Mutating a minibinder against the UPF0310 protein SAMN04488554_3672

The starting design is a 67-residue, three-helix minibinder that rests mainly its second and third helices against the target, the UPF0310 protein SAMN04488554_3672 from Actinomycetota. Every structure and binding outcome here comes from computation rather than experiment.

Target sequence: MTYWVNTVCLDHARVGVREGIVQADHGKPDRLRRLARGDGIVLYSPRTSMRSGTPVQEFTALGHVTDEECYQVQLTATFHPWRRHVNWYRVDPAPVAGLRDRLSFVPEGRSWGMPFRRGLLTIPAADFATIARAMNSSPAMGWAARCRPNELEPRRSSGRRRTVRS

Starting binder sequence: MTIDEVLDNAMPFIKEALEKKGYSSEKAERIAEIIRKMLKYFYEKENVSKSNIALAARLVIIHIEQQ

A model of the two together, with the target as the first chain:
Amino acid sequence: MTYWVNTVCLDHARVGVREGIVQADHGKPDRLRRLARGDGIVLYSPRTSMRSGTPVQEFTALGHVTDEECYQVQLTATFHPWRRHVNWYRVDPAPVAGLRDRLSFVPEGRSWGMPFRRGLLTIPAADFATIARAMNSSPAMGWAARCRPNELEPRRSSGRRRTVRS
Amino acid sequence: MTIDEVLDNAMPFIKEALEKKGYSSEKAERIAEIIRKMLKYFYEKENVSKSNIALAARLVIIHIEQQ
């Protein structure tokens, strides 16, 4: 499985979540085709709108891709974007400022925004998990973060062994 | 999609991740079943949504792979 960050303004992120979709590159298909079914995706929103608005600088959605192929829609007579279907998890936004020192794909210093300017990029699975934990505080997430498979099985005690006779 | 369908989708990946970390097929199956029961517990008893159970299952897989 591959994990992705897609940079979109908050207004477009909200549309994508409402419709169960992701778009990239102003509705072009080429990079969007690289997403595979089951891939994880997180949206980063620098601002509320594309050319103006106010700063956001948050991770604003988290989900996974559910289809095999791009599909095209007609939103208006002159805008026919390509999309992928996404199952968007139930999460809260998380500010990048509290996370960027813990994300290996984010450079230190003044250049921290450089990866997000690429629009759609792959990230390490560990970084996706760090973002996901910041966006969801449910008890299941807390348990998942501490899960140790080697500690889950009950210890076999000598006093509990029984031979089945039949 | 039911909670059991959500969990059924995750189980092969959990088992595969455990096997890649050196667990026998039998032990991976037993551990994966324990993980399934814990995830289902959160859905049934802690009111965690099906969507967030799917997310938690994915984090278990990532966590196993990072061990």
């Amino acid at each position: 499985m591959t994990y992705w960050v897609n940079t979109v303004c908050l207004d477009h992120a909200r549309v994508g979540v409402r419709e169960g979709i992701v778009q990239a590159d102003h509705g072009k298909p080429d990079r969007l085709r690289r997403l595979a079914r089951g891939d994880g995706i997180v949206l980063y929103s620098p601002r509320t709108s594309m050319r103006s608005g106010t700063p956001v600088q948050e991770f604003t959605a988290l989900g996974h891709v559910t289809d095999e192929e791009c599909y095209q829609v007609q939103l208006t007579a002159t805008f026919h974007p390509w999309r992928r279907h996404v199952n968007w998890y139930r999460v809260d936004p998380a500010p990048v400022a509290g996370l960027r020192d813990r994300l290996s794909f984010v450079p230190e210093g003044r250049s921290w925004g450089m990866p997000f300017r690429r629009g759609l990029l792959t990230i390490p699975a560990a970084d996706f998990a760090t973002i996901a934990r910041a966006m969801n505080s449910s008890p299941a997430m807390g348990w998942a973060a501490r899960c140790r498979p080697n500690e889950l099985e009950p210890r076999r005690s000598s006093g509990r062994r029984r031979t089945v006779r039949s | 999609m039911t909670i059991d369908e959500v969990l059924d989708n995750a189980m092969p990946f959990i088992k595969e991740a455990l096997e890649k970390k050196g667990y026998s097929s039998e032990k991976a199956e037993r551990i994966a079943e324990i993980i399934r029961k814990m995830l289902k517990y959160f859905y049934e008893k802690e009111n965690v949504s099906k969507s967030n159970i799917a997310l938690a299952a994915r984090l278990v897989i990532i966590h196993i792979e990072q061990q």

On binder helix 2, Ile35, Met38, Leu39 and Phe42 gather around target Trp143, while Lys27, Arg30, Ile31 and Ile34 meet target Glu153. On helix 3, Leu55, Leu59 and Ile62 cover a largely nonpolar surface that includes target Tyr3, Tyr89, Ala129 and Met141. Each mutant is made from the best design so far, the incumbent, and compared with it.

After p.Ile31Phe in helix 2, how well does this binder bind? Probably about as well as before. The ring keeps isoleucine's contacts with target Pro149 and Glu153 and also reaches Leu152. Nearby, binder Tyr23 trades its hydrogen bond to the target Asn150 backbone for contact with Pro149. Gains and losses may cancel, and the starting design remains the incumbent.

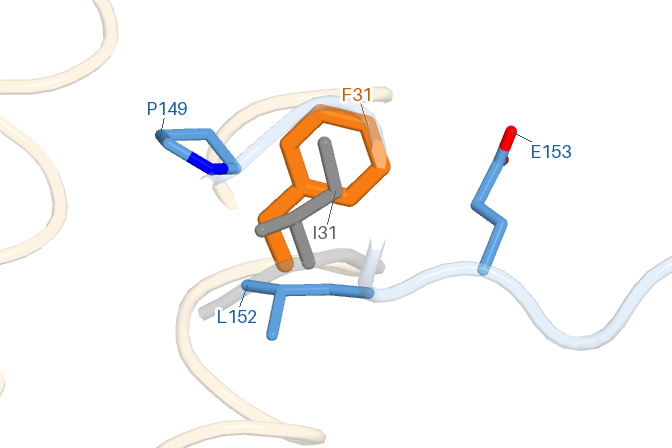
The p.Ile31Phe site, with the old side chain in gray, the new one in orange, and target Pro149, Leu152 and Glu153 in blue. The close-ups each come from a single predicted structure, whose polar contacts are dashed; the text counts only contacts that most of the models share.

Will the target be bound less tightly after p.Ile34Val in helix 2? No, the prediction is about equally tight binding. Valine, one carbon smaller, still touches target Leu152 and meets Pro154 in place of Glu153. That carbon seems to matter little, and the mutation is not kept.

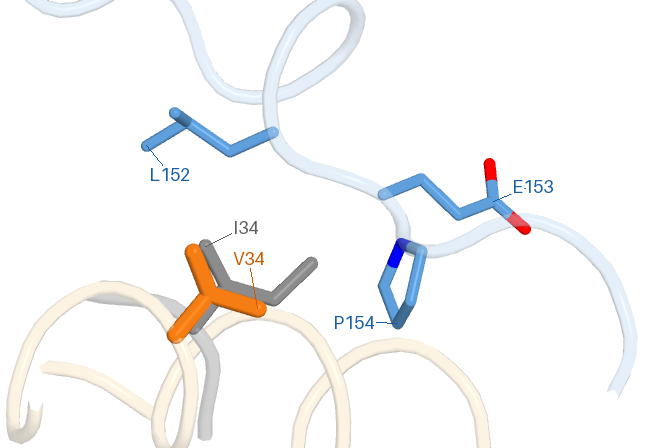
The p.Ile34Val mutation beside target Leu152, Glu153 and Pro154.

If p.His63Gln went into helix 3, would the complex be more or less stable? It is predicted to be more stable. Histidine lies against target Cys147 and hydrogen-bonds to its backbone. Glutamine does both and adds a bond to the backbone of target Ala145, so its flexible amide plausibly fits these main-chain groups better. This mutant becomes the incumbent.

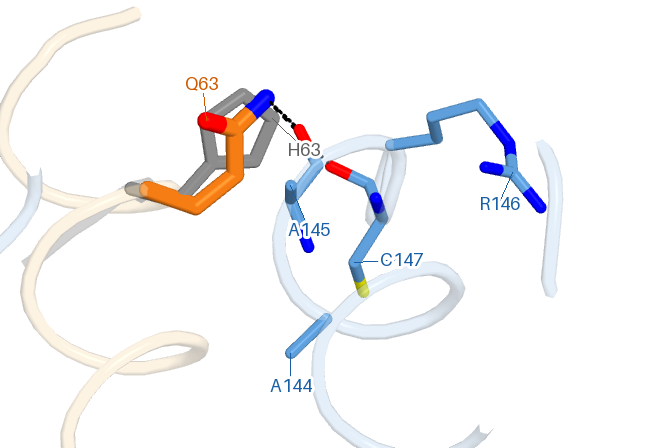
The p.His63Gln mutation with target Ala144, Ala145, Arg146 and Cys147.

How well does the binder bind after p.Lys27Glu in helix 2? Probably much as the incumbent does. Lysine rests against target Glu153. Glutamate puts a like charge near that residue but forms a salt bridge with target Arg162, which may offset the repulsion. Lys27 stays.

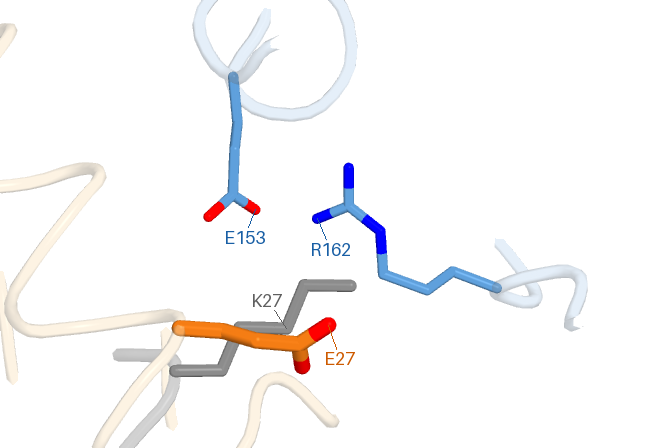
The p.Lys27Glu mutation with target Glu153 and Arg162.

Will the target be held less tightly after p.Ile62Leu in helix 3? Yes, less tightly, by prediction. Leucine retains isoleucine's contacts with target Tyr3, Ala125 and Ala129 and adds Phe128. However, binder Arg58 leaves target Tyr3, and binder Gln63 loses its bond to the target Cys147 backbone. Moving the side chain's branch may unsettle its neighbors, and Ile62 is retained.

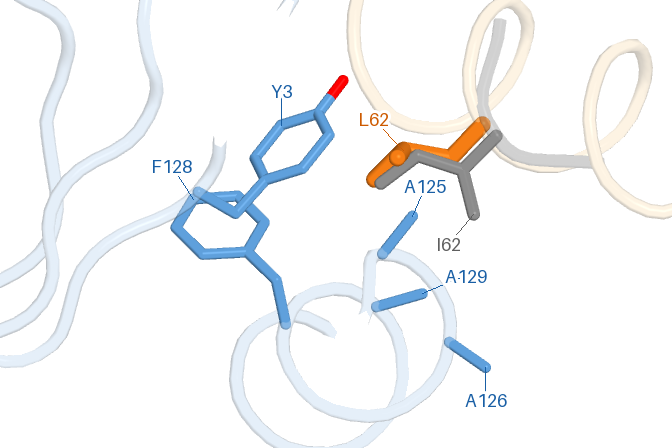
The p.Ile62Leu mutation among target Tyr3, Ala125, Phe128 and Ala129.

If p.Ala56Met and p.Leu59Tyr both went into helix 3, would the complex be more or less stable? Far less stable, according to the model. Alanine touches target Ala140, and methionine extends to Trp143 and Ala144. Tyrosine keeps leucine's partners, target Ala129 and Met141, bonds to the Ala129 backbone and spreads onto neighbors including Arg133. Meanwhile, binder Ile35 loses target Trp143, and binder Phe42 and Val48 lose target Pro139. The added bulk may displace helix 2, though neither mutation can be blamed alone. Both are dropped.

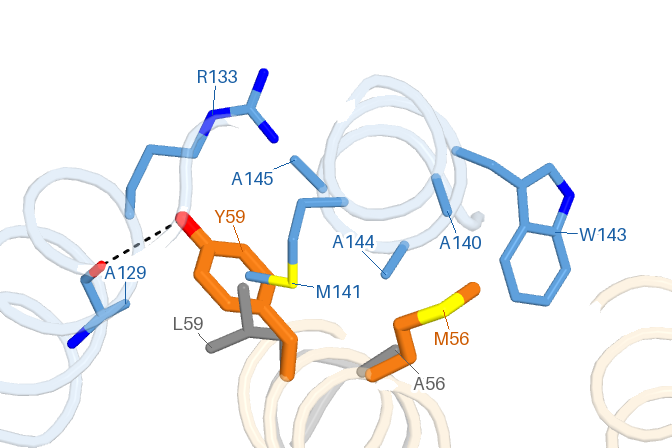
The p.Ala56Met and p.Leu59Tyr mutations with target Ala129, Arg133, Ala140, Met141 and Trp143.

After p.Ile34Arg in helix 2 and p.Glu46Lys in the following loop, how well does the binder bind? Probably about as well as before. Arginine replaces isoleucine's packing against target Leu152 with a hydrogen bond to its backbone, and touches Pro154. Binder residue 46 only grazes target Pro139 with either charge, so it likely has little influence. Neither mutation is carried forward.

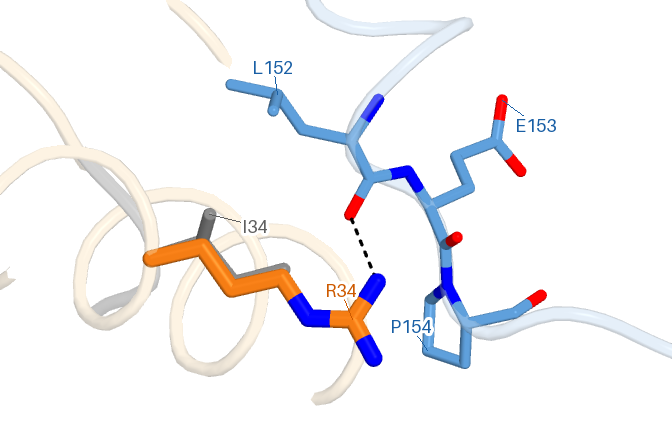
The p.Ile34Arg mutation near target Leu152, Glu153 and Pro154.

Will the target be bound less tightly after p.Tyr23Asn, in the loop between helices 1 and 2? Yes, predicted binding is far weaker. Tyrosine leans on target Pro149 and hydrogen-bonds to the Asn150 backbone, whereas the shorter asparagine makes no lasting contact. Binder Ile35 also loses target Trp143, and binder Gln63 its bond to target Ala145, suggesting a disturbance beyond the loop. The incumbent stands.

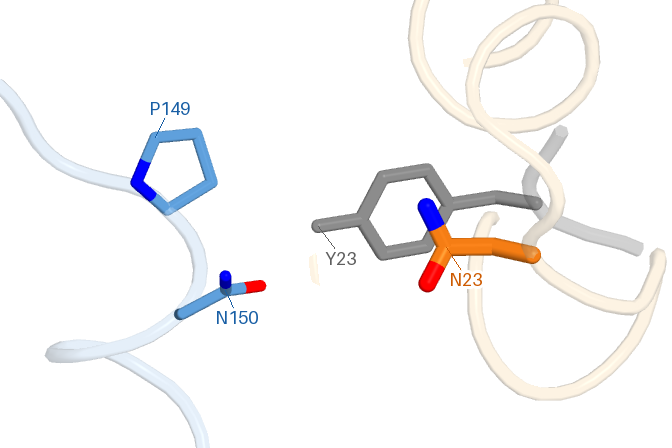
The p.Tyr23Asn mutation with target Pro149 and Asn150.

With p.Asn52Tyr and p.Leu59Val in helix 3, would the complex be more or less stable? It is computed to be far less stable. Tyrosine exchanges asparagine's hydrogen bond to target Asn136 for packing against Asn136 and Arg90. Valine keeps target Met141 but gives up Ala129 for Ala144 and Ala145. The lost bond could be responsible, as could valine's shorter reach and poorer suitability for helices, but the pair does not separate these causes. Both are discarded.

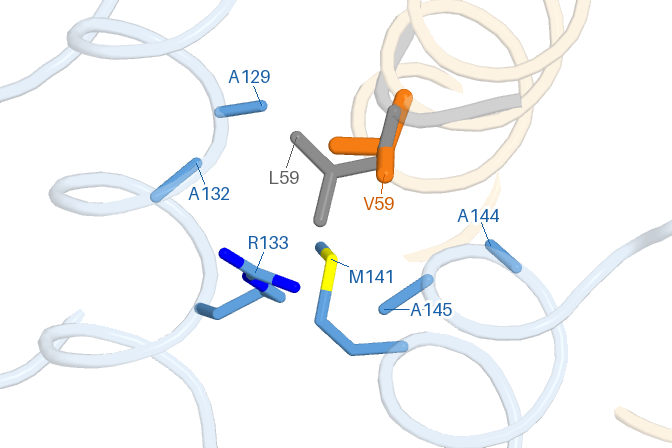
The p.Leu59Val mutation with target Ala129, Met141, Ala144 and Ala145.

How well does the binder bind after p.Tyr23Ser in the first loop and p.Ile35Tyr in helix 2? Probably less well than before. Serine loses the hold on target Pro149 and Asn150. The new tyrosine keeps isoleucine's contacts with target Trp143 and Leu152 and adds Cys147, while binder Gln63 loses its bonds to the target backbone. Either the shortened loop side chain or crowding near Gln63 might contribute, and neither mutation is kept.

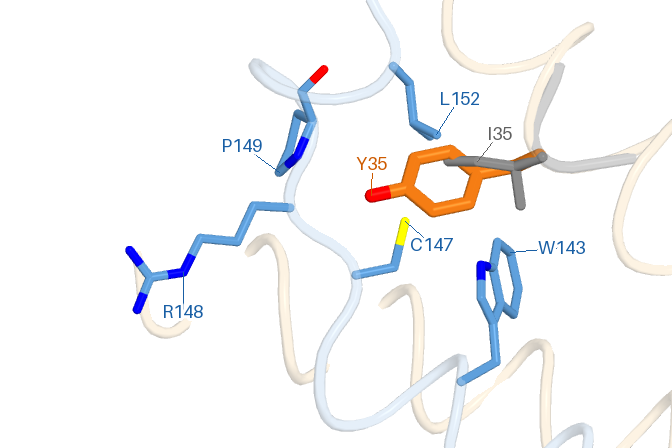
The p.Ile35Tyr mutation with target Trp143, Cys147, Pro149 and Leu152.

Will the target be held less tightly after p.Arg58Met and p.Leu59Met in helix 3? No, it is expected to be held more tightly. Arginine hydrogen-bonds to target Tyr89 and the Gly38 backbone and lies against Tyr3, His64 and Phe128. Its replacement touches just target Met1 and His64. Binder Met59 keeps target Ala129 and Met141 and adds Arg133, while binder Phe13 gains target Arg37 and Gly38. Flexible, uncharged side chains may let the surfaces settle together, although the credit belongs to the pair. This mutant becomes the incumbent.

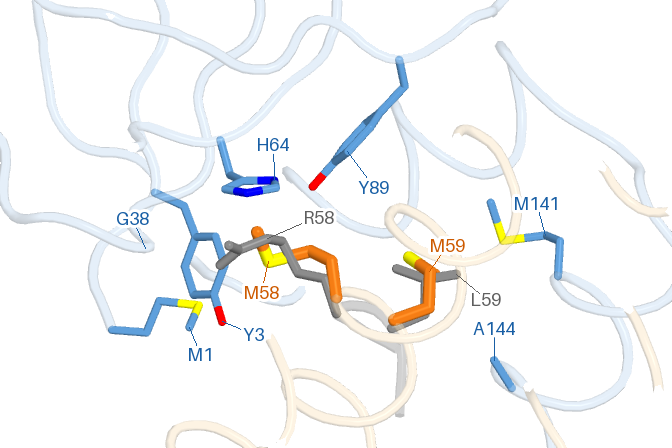
The p.Arg58Met and p.Leu59Met mutations with target Met1, Tyr3, Gly38, His64, Tyr89 and Met141.

If p.Glu65Gln went into helix 3, would the complex be more or less stable? About equally stable, in the model. Both side chains rest against target Tyr3 and hydrogen-bond to it, so the charge appears unnecessary. Glu65 stays.

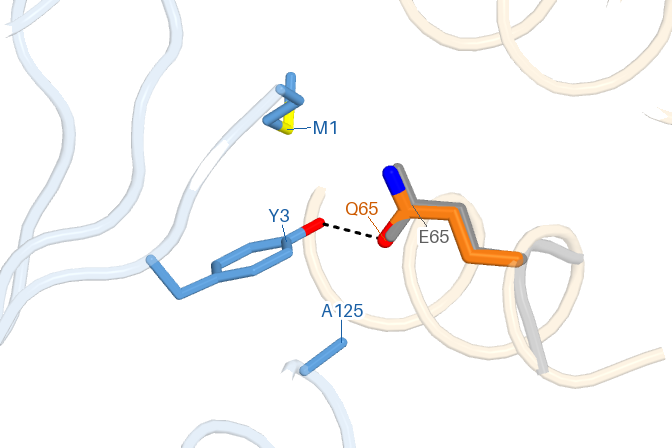
The p.Glu65Gln mutation near target Met1, Tyr3 and Ala125.

After p.Tyr23Gln in the first loop, how well does the binder bind? Probably about as well as the incumbent. Tyrosine's bond to the target Asn150 backbone gives way to a glancing contact. The contacts do not explain why this is tolerated when asparagine is not, though glutamine is longer and the incumbent has since changed. Tyr23 is retained.

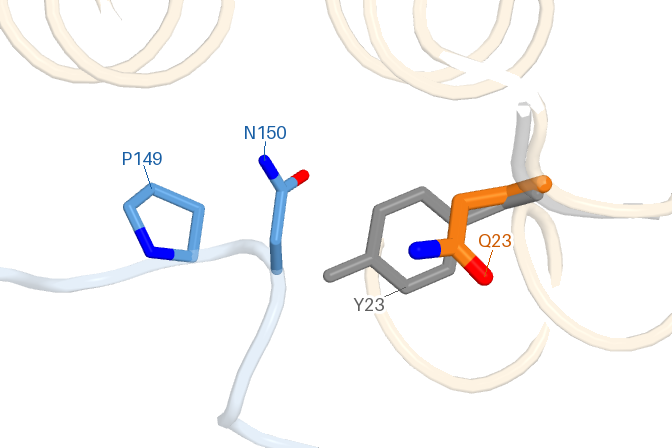
The p.Tyr23Gln mutation beside target Pro149 and Asn150.

Will the target be bound less tightly after p.Ile35Tyr alone? No, predicted binding is about the same. Tyrosine keeps target Trp143 and Leu152, adds Cys147 and Pro149, and bonds to the Cys147 backbone. The salt bridge to target Glu153 passes from binder Arg30 to Lys27. This incumbent seems to have room for the ring without benefiting from it, so Ile35 stays.

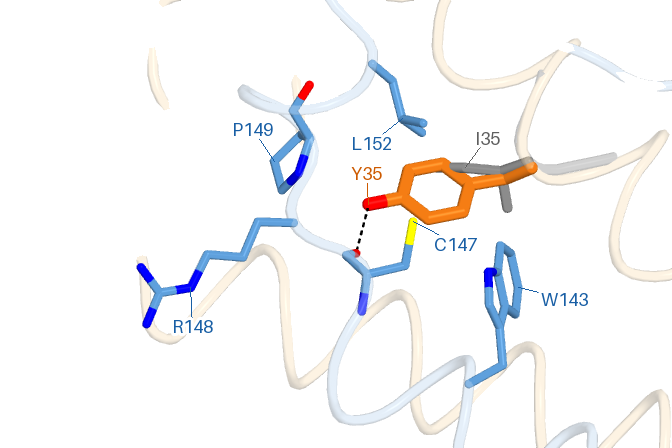
The p.Ile35Tyr mutation among target Trp143, Cys147, Pro149 and Leu152.

With p.Ile31Val and p.Phe42Thr in helix 2, would the complex be more or less stable? Its computed stability is about the same. Valine touches target Leu152 in place of Pro149 and Glu153. Threonine keeps target Ala140 but loses the ring's contacts with Pro139 and Trp143. New contacts elsewhere, such as binder Val60 against target Cys147, may compensate. The incumbent is unchanged.

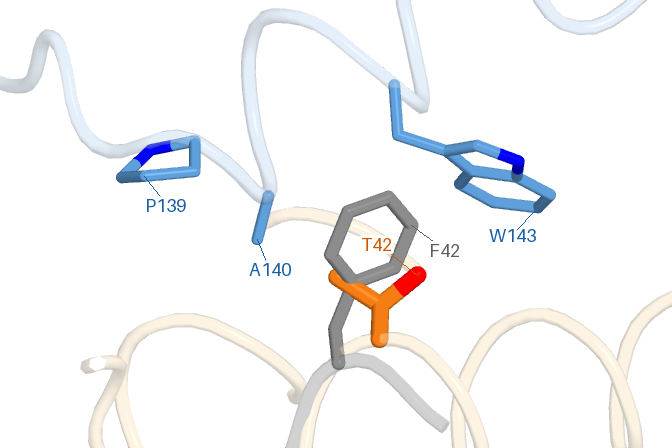
The p.Phe42Thr mutation with target Pro139, Ala140 and Trp143.

How well does the binder bind after p.Met38Glu in helix 2 and p.Val48Leu in the second loop? Probably no better or worse. Glutamate lies against target Trp143 as methionine does, and leucine extends valine's contact with target Ala140 to Ser138 and Pro139. Binder Asn52 loses its hydrogen bond to target Asn136, perhaps offsetting the extra packing. Neither mutation is adopted.

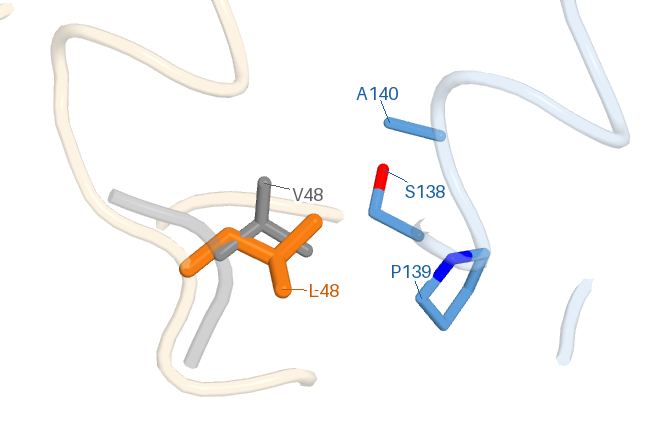
The p.Val48Leu mutation beside target Ser138, Pro139 and Ala140.

Will the target be held less tightly after p.Met58Thr in helix 3? No, about equally tightly, by prediction. Threonine trades packing against target Met1 and His64 for a hydrogen bond to Tyr89, and binder Glu65 gains a bond to the target Met1 backbone. Methionine appears replaceable here, but it stays.

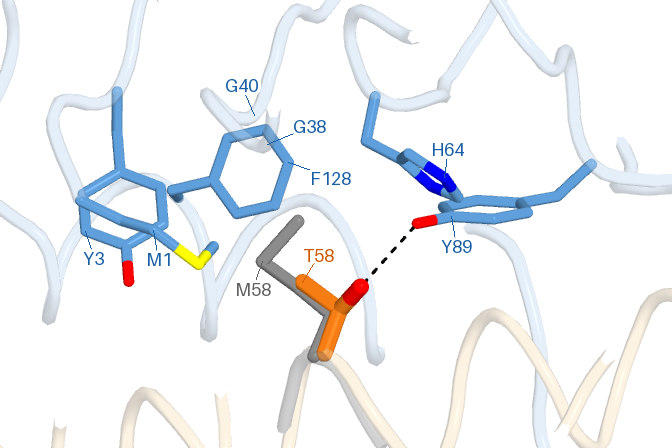
The p.Met58Thr mutation with target Met1, Tyr3, His64 and Tyr89.

If p.Ile34Arg went into helix 2 by itself, would the complex be more or less stable? It is expected to be about equally stable. Packing against target Leu152 and Glu153 gives way to a bond to the Leu152 backbone, and binder Lys27 replaces Arg30 in the salt bridge to target Glu153. The exchange looks even, and the incumbent stands.

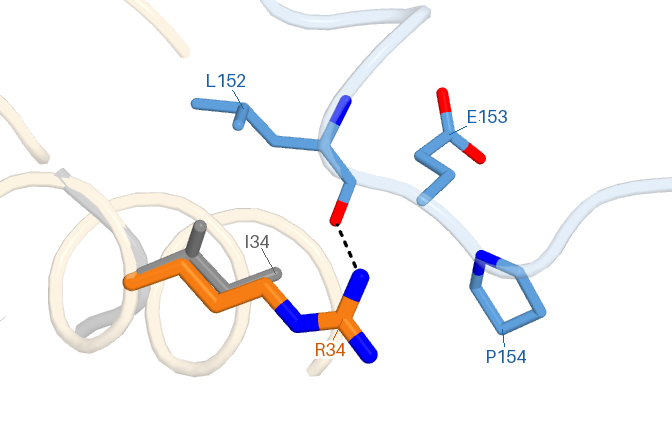
The p.Ile34Arg mutation beside target Leu152, Glu153 and Pro154.

The best design overall carries p.His63Gln, p.Arg58Met and p.Leu59Met. It is predicted to bind far better than the starting design, with a confidently modelled interface.

Final binder sequence: MTIDEVLDNAMPFIKEALEKKGYSSEKAERIAEIIRKMLKYFYEKENVSKSNIALAAMMVIIQIEQQ

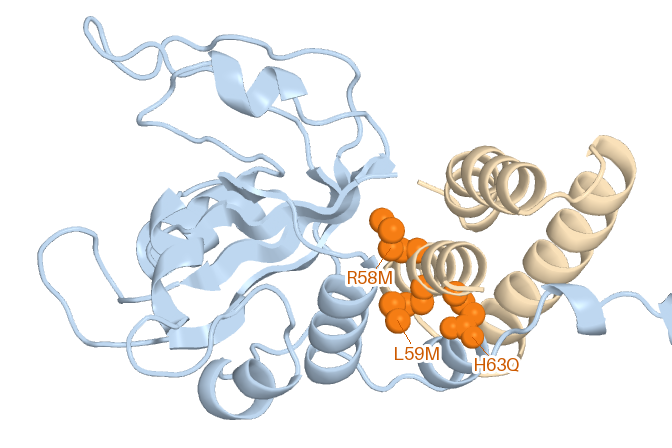
The whole final complex, with the target in pale blue, the binder in pale orange and the side chains that differ from the start as orange spheres.

Against this target, the predictions favor a closely fitted, mostly nonpolar helix 3. They prefer glutamine to histidine at binder position 63, where it bonds to the backbone of target Ala145 and Cys147, and isoleucine to leucine at binder position 62. They also favor methionines at 58 and 59 as a pair, with the latter against target Ala129, Arg133 and Met141, although threonine serves about as well at 58. Binder Leu39, Leu55 and Val60 supply further nonpolar contacts, but no mutant tests them.

Helix 2 covers target Trp143, Leu152 and Glu153 and is predicted to accept varied side chains, without clear gain. Tyrosine is the safest choice at binder position 23, with glutamine tolerated in the final background. The predictions argue against asparagine there, against Ser23 with Tyr35, against the bulky pair Met56 and Tyr59, and against Tyr52 with Val59. A side chain that touches more of the target is not necessarily favored, especially when neighboring contacts are lost.